# Side-chain substitutions at a nanobody interface with a pyrophosphokinase

The target was 2-amino-4-hydroxy-6-hydroxymethyldihydropteridine pyrophosphokinase from the Bacteroidota/Chlorobiota group, with the sequence: MRVFLGFGSNKGNRLSYLNRACKLIDECDEIEILKCSSVYETEPWGFSNQNMFLNAIAEAETSLEPGVLLKKLKSIEKALERSANVKWAEREIDIDLLFYGDQIIESEGLSIPHKQIENRNFVLIPLVELEPEFMHPVIKRTVHELLKISPDKLKVHKTEHKLY

The starting binder was a nanobody (VHH) of 124 residues: AVQLQASGGGFVQPGGSLRLSCAASGFYVIFRSMGWFRQAPGKEREFVSYIVRYEGETYYADSVKGRFTISRDNSKNTVYLQMNSLRAEDTATYYCAKGKPSTKGPDRLPVDYWGQGTQVTVSS

Predicted structure:
């Protein structure tokens, strides 16, 4: 099943966290990274006193069911954070399951597609780089079309960095 | 969808050279070990060469060592096979292959996807 995974970091060595997350995911036998977007620098969502985020998206293929995949991704987040878990605006690493093929799943702790994709340029811009014609299974518009009508005003800058 | 487009085959005299190309789509070649196999009429498909994902370590069948070079251009998402000092026994259909994620050692590339073949004919 084709999946899209979102990465974000705004604390510490941000690029190192993204690269380590990508590598740990690719080391899972059940998950195969196919493509990675460029690394983007973005303004923080919702808080003006946070550091800038680095964001990227991986396109992967998996044999794992959505719930099992999410648990695996969350265990990788924990492994990378090791230090005290601070639940507030700044994050060493955040790994999101954005899409799981064309499936629509709403259950406890699992929302696929991930919420707010159509409102977040730090998600839409890297998605358009990877697969501009990918169809949002609920909204029934391509990610390219969603970017064109996006209400998001936060700045997103393409960096020179790659996740590989 | 995964596609592998092999090209560059043709007719060449013994001692000559050819360069095969394998353009990939649907994935970036840096993330997968990539290889070349060949099949002569009436024979089983045999390993020729592969390049390991990321680091790009290269492996060759004994029959082609020193004559063939595999390489990868990530900006073009393409894998190449430079074939020098060609011999009649190199005559075959050559196939580009996308390896499985857990590729091990120099003696095998477990294949996930086969491209279309390109014919190489070495004759005087």
């Amino acid at each position: 099943m084709r999946v899209f995974l979102g990465f974000g970091s705004n604390k510490g060595n941000r690029l190192s966290y993204l690269n380590r997350a990508c590598k740990l995911i690719d080391e899972c036998d059940e998950i195969e990274i196919l493509k990675c977007s460029s690394v983007y620098e973005t303004e923080p969502w919702g808080f003006s006193n946070q550091n800038m985020f680095l964001n990227a998206i991986a396109e992967a293929e998996t044999s794992l069911e959505p719930g099992v995949l999410l648990k695996k991704l969350k265990s990788i987040e924990k492994a990378l954070e090791r230090s005290a878990n601070v639940k507030w605006a700044e994050r060493e690493i955040d790994i999101d399951l954005l899409f799981y093929g064309d499936q629509i799943i709403e259950s406890e702790g699992l929302s696929i597609p991930h919420k707010q994709i159509e409102n977040r340029n730090f998600v839409l811009i890297p998605l358009v780089e990877l697969e501009p014609e990918f169809m949002h299974p609920v909204i029934k518009r391509t990610v390219h079309e969603l970017l064109k009508i996006s209400p998001d005003k936060l700045k997103v800058h393409k960096t020179e960095h790659k996740l590989y | 969808a995964v596609q592998l487009q092999a090209s560059g085959g043709g007719f060449v005299q013994p001692g000559g050279s050819l360069r095969l190309s394998c353009a990939a789509s649907g994935f970036y070649v840096i993330f997968r070990s990539m290889g070349w196999f060949r099949q002569a009429p009436g024979k089983e498909r045999e390993f020729v060469s592969y390049i390991v994902r990321y680091e790009g370590e290269t492996y060759y069948a004994d029959s082609v060592k020193g004559r063939f070079t595999i390489s990868r251009d990530n900006s073009k998402n393409t894998v190449y096979l430079q074939m020098n000092s060609l011999r009649a026994e190199d005559t075959a259909t050559y196939y580009c292959a996308k390896g499985k994620p857990s590729t091990k050692g120099p003696d095998r590339l477990p294949v996930d996807y086969w491209g279309q073949g390109t014919q190489v004919t070495v004759s005087s």

The site comprised a target helix carrying C22, K23, D26 and E27, the following loop, a strand from I31 to C36, and nearby residues including the terminal Y164. In the starting design, the binder's first complementarity-determining region (CDR1) lay against the strand and Y164, while binder R32, R53 and K98 formed salt bridges at the acidic target residues D26 and E32. Residues are numbered sequentially along each chain, without an antibody numbering scheme.

Nothing was measured: the structures were predicted, and every statement about binding was inferred from them. Each candidate was made from, and compared with, the best design so far, called the parent sequence.

1. The substitution P to K at position 101, in CDR3, gave a candidate that was predicted to bind better. The proline had made no stable contact, whereas the lysine packed against target D26 and formed hydrogen bonds to the backbone of target D26, C28 and I31. Backbone carbonyls are often left exposed where a helix ends, and an ammonium group on a flexible side chain probably suited them well. K101 was carried forward.

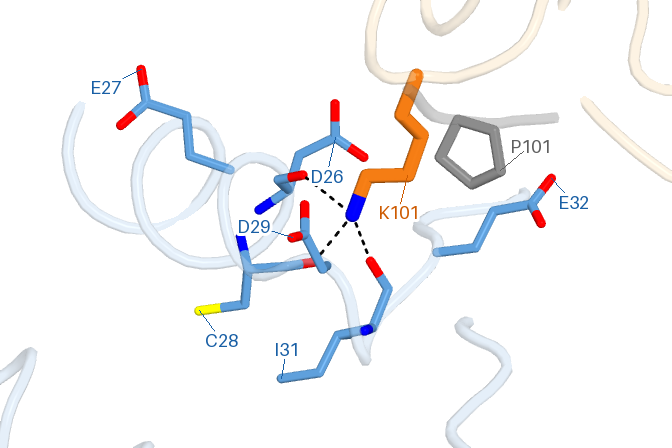
P to K at position 101, with the old side chain in gray, the new one in orange, and target residues including D26, C28 and I31 in blue. The close-ups each come from a single predicted structure, whose polar contacts are dashed; the discussion ignores those that don't recur across predictions.

2. Combining Y to L at position 28 in CDR1 with Y to F at position 54 in CDR2 weakened predicted binding. The leucine lay against target L34, K35 and C36 but lacked the tyrosine's main-chain hydrogen bond to L34. Binder F54 touched target K23 and Y164 but had no hydroxyl with which to keep the bond to D26. Nearby, binder F27 left target L34, and binder F31 shifted from target K35 and C36 toward the helix. Either lost hydrogen bond could have contributed, and neither substitution was kept.

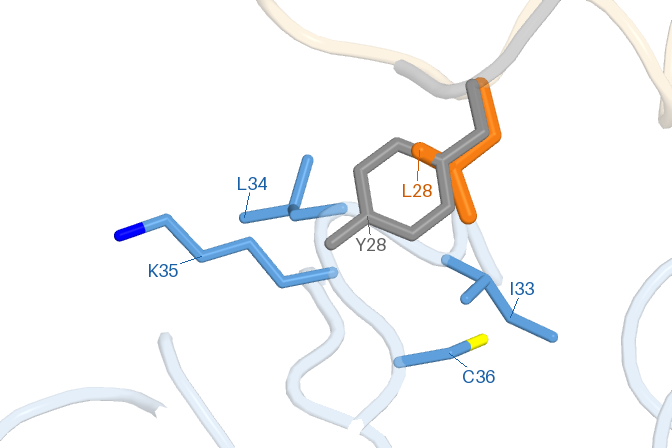
Y to L at position 28 beside target L34, K35 and C36, with the old binder laid onto the new pose.

3. With E to F at position 55, in CDR2, the candidate ranked far lower. Neither side chain made a persistent contact with the target, so the contacts did not explain the result. Exchanging a charge for a large hydrophobic ring might have disturbed the loop, although this remained conjecture. The parent sequence kept E55.

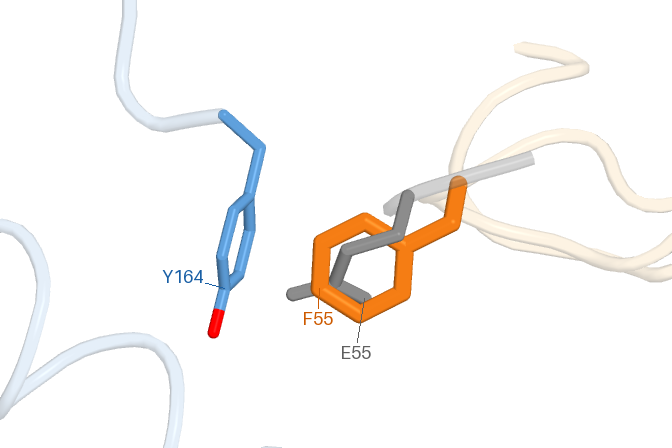
E to F at position 55, shown with target Y164.

4. Predicted binding was much weaker after R to Y at position 32 in CDR1 and D to G at position 112 in CDR3. In the parent sequence, binder R32 formed salt bridges with both target D26 and E32, while binder D112 sat near the like charge of E32. The candidate could not be placed reliably on the target. Loss of the arginine's charge pairing was a plausible cause, outweighing any relief of repulsion, but the glycine could also have loosened CDR3. Both substitutions were discarded.

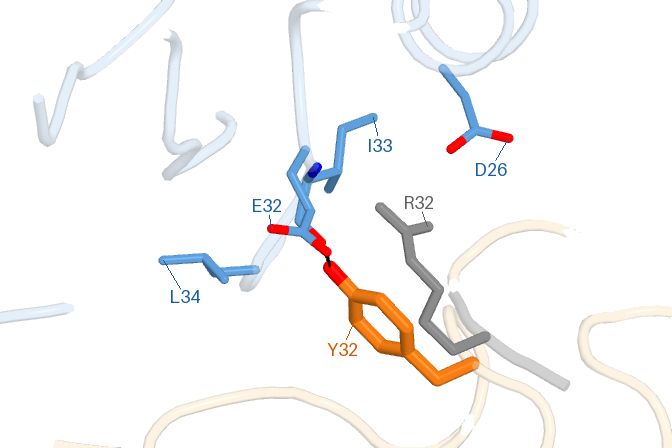
R to Y at position 32, shown with target D26, E32, I33 and L34.

5. The substitution K to Y at position 101 was expected to hurt binding. The lysine's hydrogen bonds to the backbone of target D26, C28 and I31 gave way to packing and a backbone hydrogen bond at target D29. A neutral hydroxyl on a rigid ring apparently could not replace a charged group able to reach several carbonyls at once. K101 stayed.

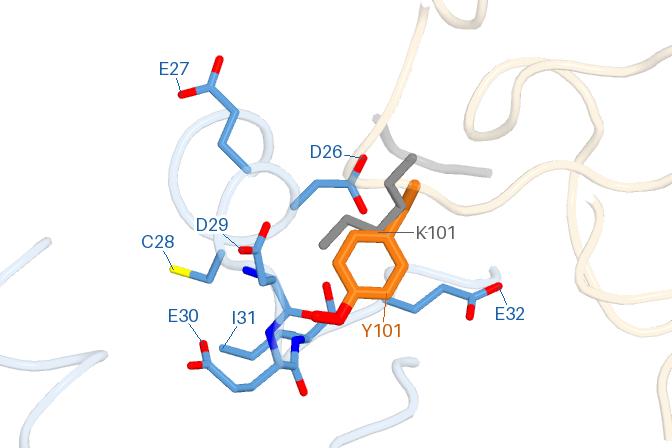
K to Y at position 101 beside the target segment from D26 to E32.

6. Changing K to V at position 98, in CDR3, left predicted binding about the same. The salt bridge to target E32 disappeared, and the valine found no lasting partner. Binder R32 also lost its bridge to target D26, against which binder Y54 now packed. The lysine's bridge thus seemed dispensable, perhaps because R32 still paired with target E32 and exposed salt bridges often contribute little. The parent sequence was unchanged.

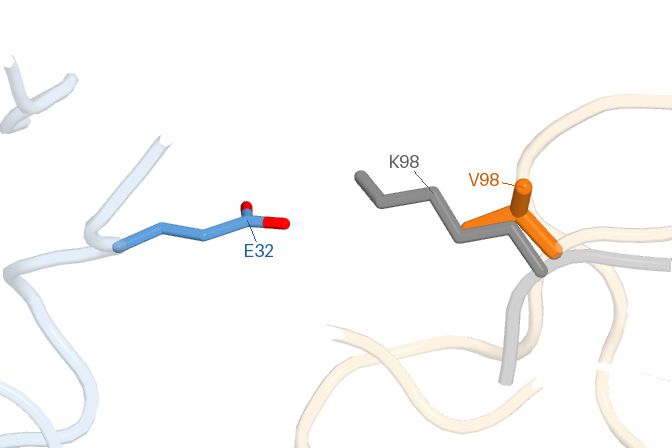
K to V at position 98, shown with target E32.

7. A candidate carrying G to Y at position 26 and Y to Q at position 28, both in CDR1, was predicted to bind far better. The glycine had only grazed target L34 and K35, but the new tyrosine packed against target R2, L34 and E61 and hydrogen-bonded to E61. Binder Q28 preserved the main-chain bond to target L34 and the contact with K35, and added a hydrogen bond to the backbone of C36. Binder Y54 also reached target K23. Both substitutions added plausible interactions along the target's strands, so the credit could not be divided. Both entered the parent sequence.

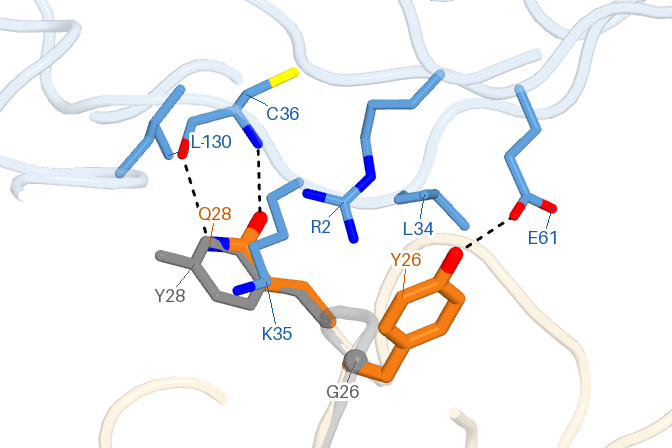
G to Y at position 26 and Y to Q at position 28, shown with target R2, L34, K35, C36 and E61.

8. After I to F at position 30, in CDR1, the candidate ranked higher. The isoleucine had scarcely reached target Y164, whereas the phenylalanine rested against it. Binder Q28 and framework residue N74 also gained contact with Y164, while binder Y54 lost it. The broad, flat ring probably offered the target tyrosine a better packing surface. F30 was carried forward.

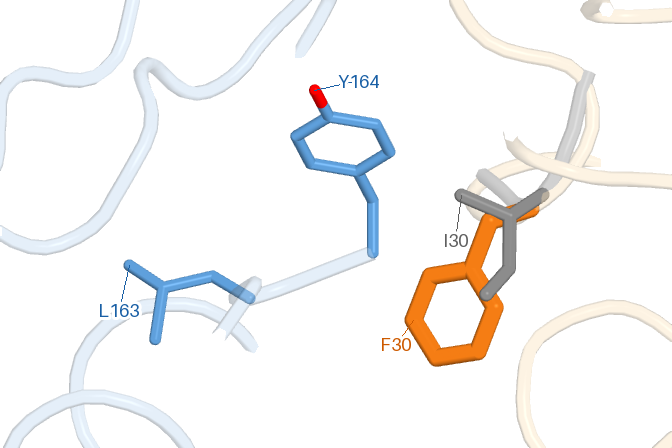
I to F at position 30 beside target L163 and Y164.

9. Together, F to W at position 27 in CDR1 and K to Y at position 98 were expected to hurt binding greatly. The tryptophan lay against target L34 as the phenylalanine had, and the tyrosine gave up the salt bridge to target E32 without replacing it. Binder Y26 lost its hydrogen bond and packing with target R2, and binder F31 left target K35. Since valine had been tolerated at position 98, the bulk of one or both new rings was a likelier cause than the missing charge. Neither was retained.

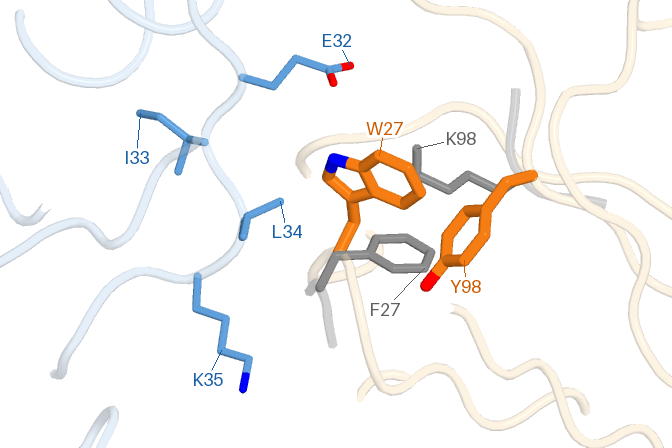
F to W at position 27 and K to Y at position 98, shown with target E32, I33, L34 and K35.

10. The single substitution Q to V at position 28 made predicted binding much weaker. Valine still touched target K35 but lost the hydrogen bonds to L34 and C36 and the contact with Y164. Binder Y26 also withdrew from target R2 and L34, and new contacts with the helix did not compensate. The bond to L34 had involved only backbone atoms, so its loss suggested that the side chain at position 28 helped to seat the loop. Q28 remained.

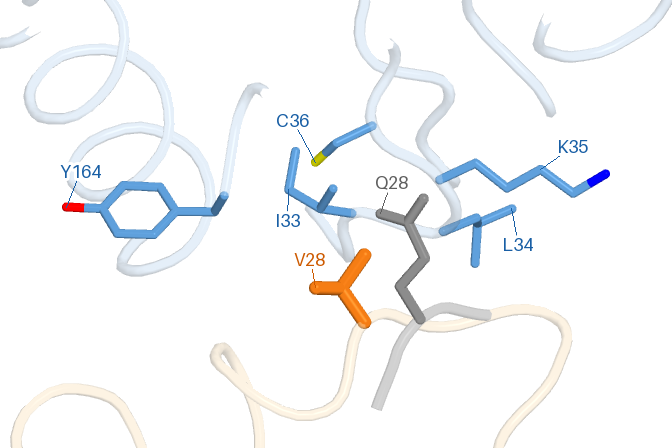
Q to V at position 28 beside target L34, K35, C36 and Y164.

11. The candidate with Q to F at position 28 and K to V at position 101 ranked far lower. No dependable model of its complex emerged, so new contacts could not be assigned. The original residues had hydrogen-bonded to two stretches of target backbone, at the strand and the helix end, and neither replacement had a side-chain donor. Both attachments were probably weakened, although their shares were unknown. The parent sequence stood.

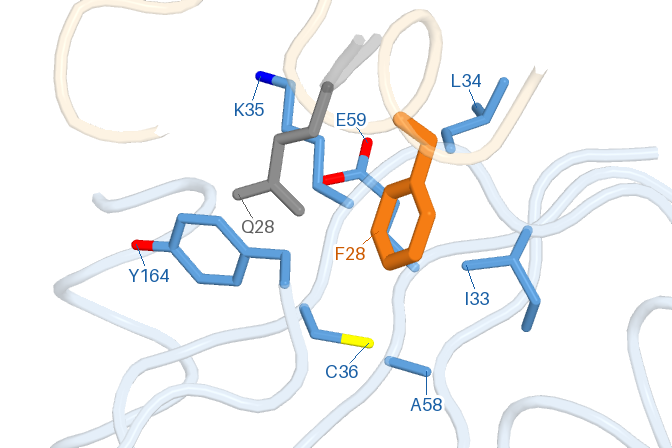
Q to F at position 28 near target L34, K35, C36 and Y164, with the variant laid onto the earlier design's pose.

12. With F to H at position 31, in CDR1, the nanobody was predicted to bind far worse. The phenylalanine had nestled among target C22, I33, K35, C36 and Y164, of which histidine reached only I33 and C36. Binder Y26 lost target R2, and binder Q28 lost target Y164, although binder Y54 regained it. A smaller, more polar ring appeared ill suited to this largely hydrophobic patch, and F31 was kept.

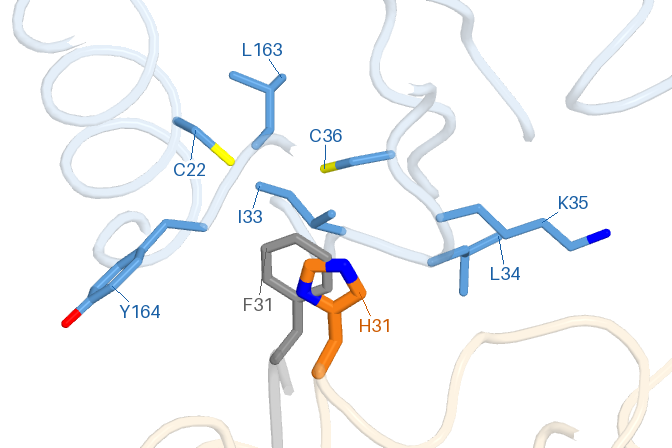
F to H at position 31 among target C22, I33, K35, C36 and Y164.

13. Predicted binding was weaker with Q to M at position 28. Methionine packed along target L34, K35 and C36 but made neither of the glutamine's hydrogen bonds. As with valine, binder Y26 separated from target R2 and L34, while binder F31 and Y54 gained contacts on the helix. The longer chain's extra packing may have made the penalty milder than valine's, but it apparently could not replace the amide. The substitution was set aside.

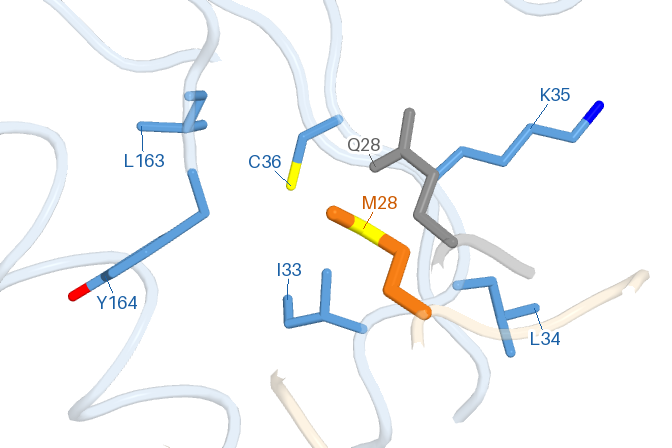
Q to M at position 28 beside target L34, K35, C36 and Y164.

14. The pair Y to G at position 26 and E to D at position 55 ranked lower than the parent sequence. Glycine gave up the tyrosine's packing and its hydrogen bonds to target R2 and E61, leaving only glancing contact with L34 and K35. Binder E55 formed a salt bridge with target K23 in this parent sequence, which the shorter aspartate did not reproduce. Either loss could have mattered, and Y26 and E55 were retained.

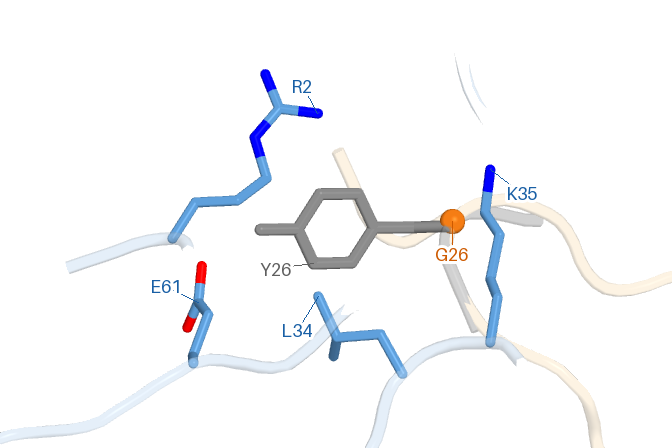
Y to G at position 26, shown with target R2, L34, K35 and E61.

15. Introducing Y to R at position 26 and Y to V at position 54 was expected to hurt binding severely. The arginine lost the tyrosine's contacts and brought a positive charge close to target R2. The valine only brushed target D26 and Y164, where tyrosine had packed against K23 and D26 and hydrogen-bonded to D26. Binder Q28, F31 and R32 also lost contacts with target Y164, C22 and D26, respectively. Repulsion and poorer coverage of the helix were both plausible causes, and neither substitution was kept.

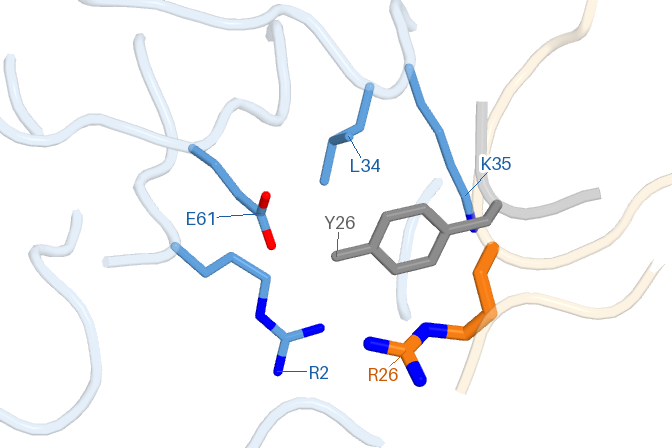
Y to R at position 26, shown with target R2, L34, K35 and E61.

16. A candidate with F to Y at position 31 was predicted to bind much worse. The tyrosine gained a hydrogen bond to the backbone of target L163 and still touched I33 and C36, but lost C22, K35 and Y164. Contacts elsewhere changed just as they had with histidine. Both results suggested that this patch preferred a wholly nonpolar ring, and that the new hydrogen bond did not repay the lost packing. F31 was retained.

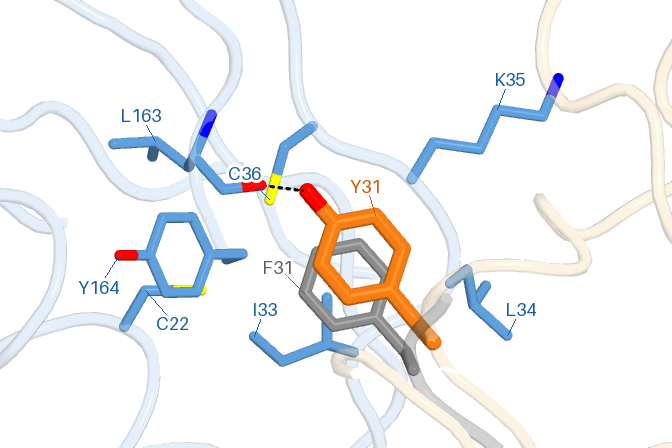
F to Y at position 31 among target C22, I33, C36, L163 and Y164.

The best design overall was candidate 8, which ranked far higher than the start and had a confidently predicted interface. It carried G to Y at position 26, Y to Q at position 28, I to F at position 30 and P to K at position 101.

Its sequence was: AVQLQASGGGFVQPGGSLRLSCAASYFQVFFRSMGWFRQAPGKEREFVSYIVRYEGETYYADSVKGRFTISRDNSKNTVYLQMNSLRAEDTATYYCAKGKKSTKGPDRLPVDYWGQGTQVTVSS

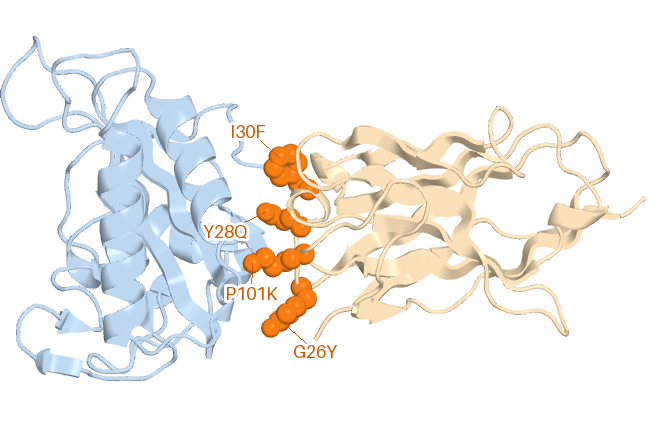
The whole final complex, with the target in pale blue, the binder in pale orange, and side chains that differ from the start as orange spheres.

The predictions favored a binder whose CDR1 combined backbone hydrogen bonding with closely fitted aromatic rings. The clearest evidence, from single substitutions, supported glutamine at position 28 against the target strand, phenylalanine at 30 against target Y164, and phenylalanine at 31 in the hydrophobic patch. In CDR3, it supported lysine at 101 against the backbone at the end of the target helix. Paired substitutions gave less direct support for tyrosine at 26 beside target R2 and E61, arginine at 32 between target D26 and E32, and tyrosine at 54 on the helix. Glutamate was preferred to phenylalanine at 55 for unclear reasons, whereas position 98 tolerated valine.

The predictions disfavored nonpolar side chains at binder position 28, polar rings at 31 and loss of the lysine at 101. More tentatively, they argued against a positive charge at 26, removal of the charge at 32, and enlarging 27 and 98 together.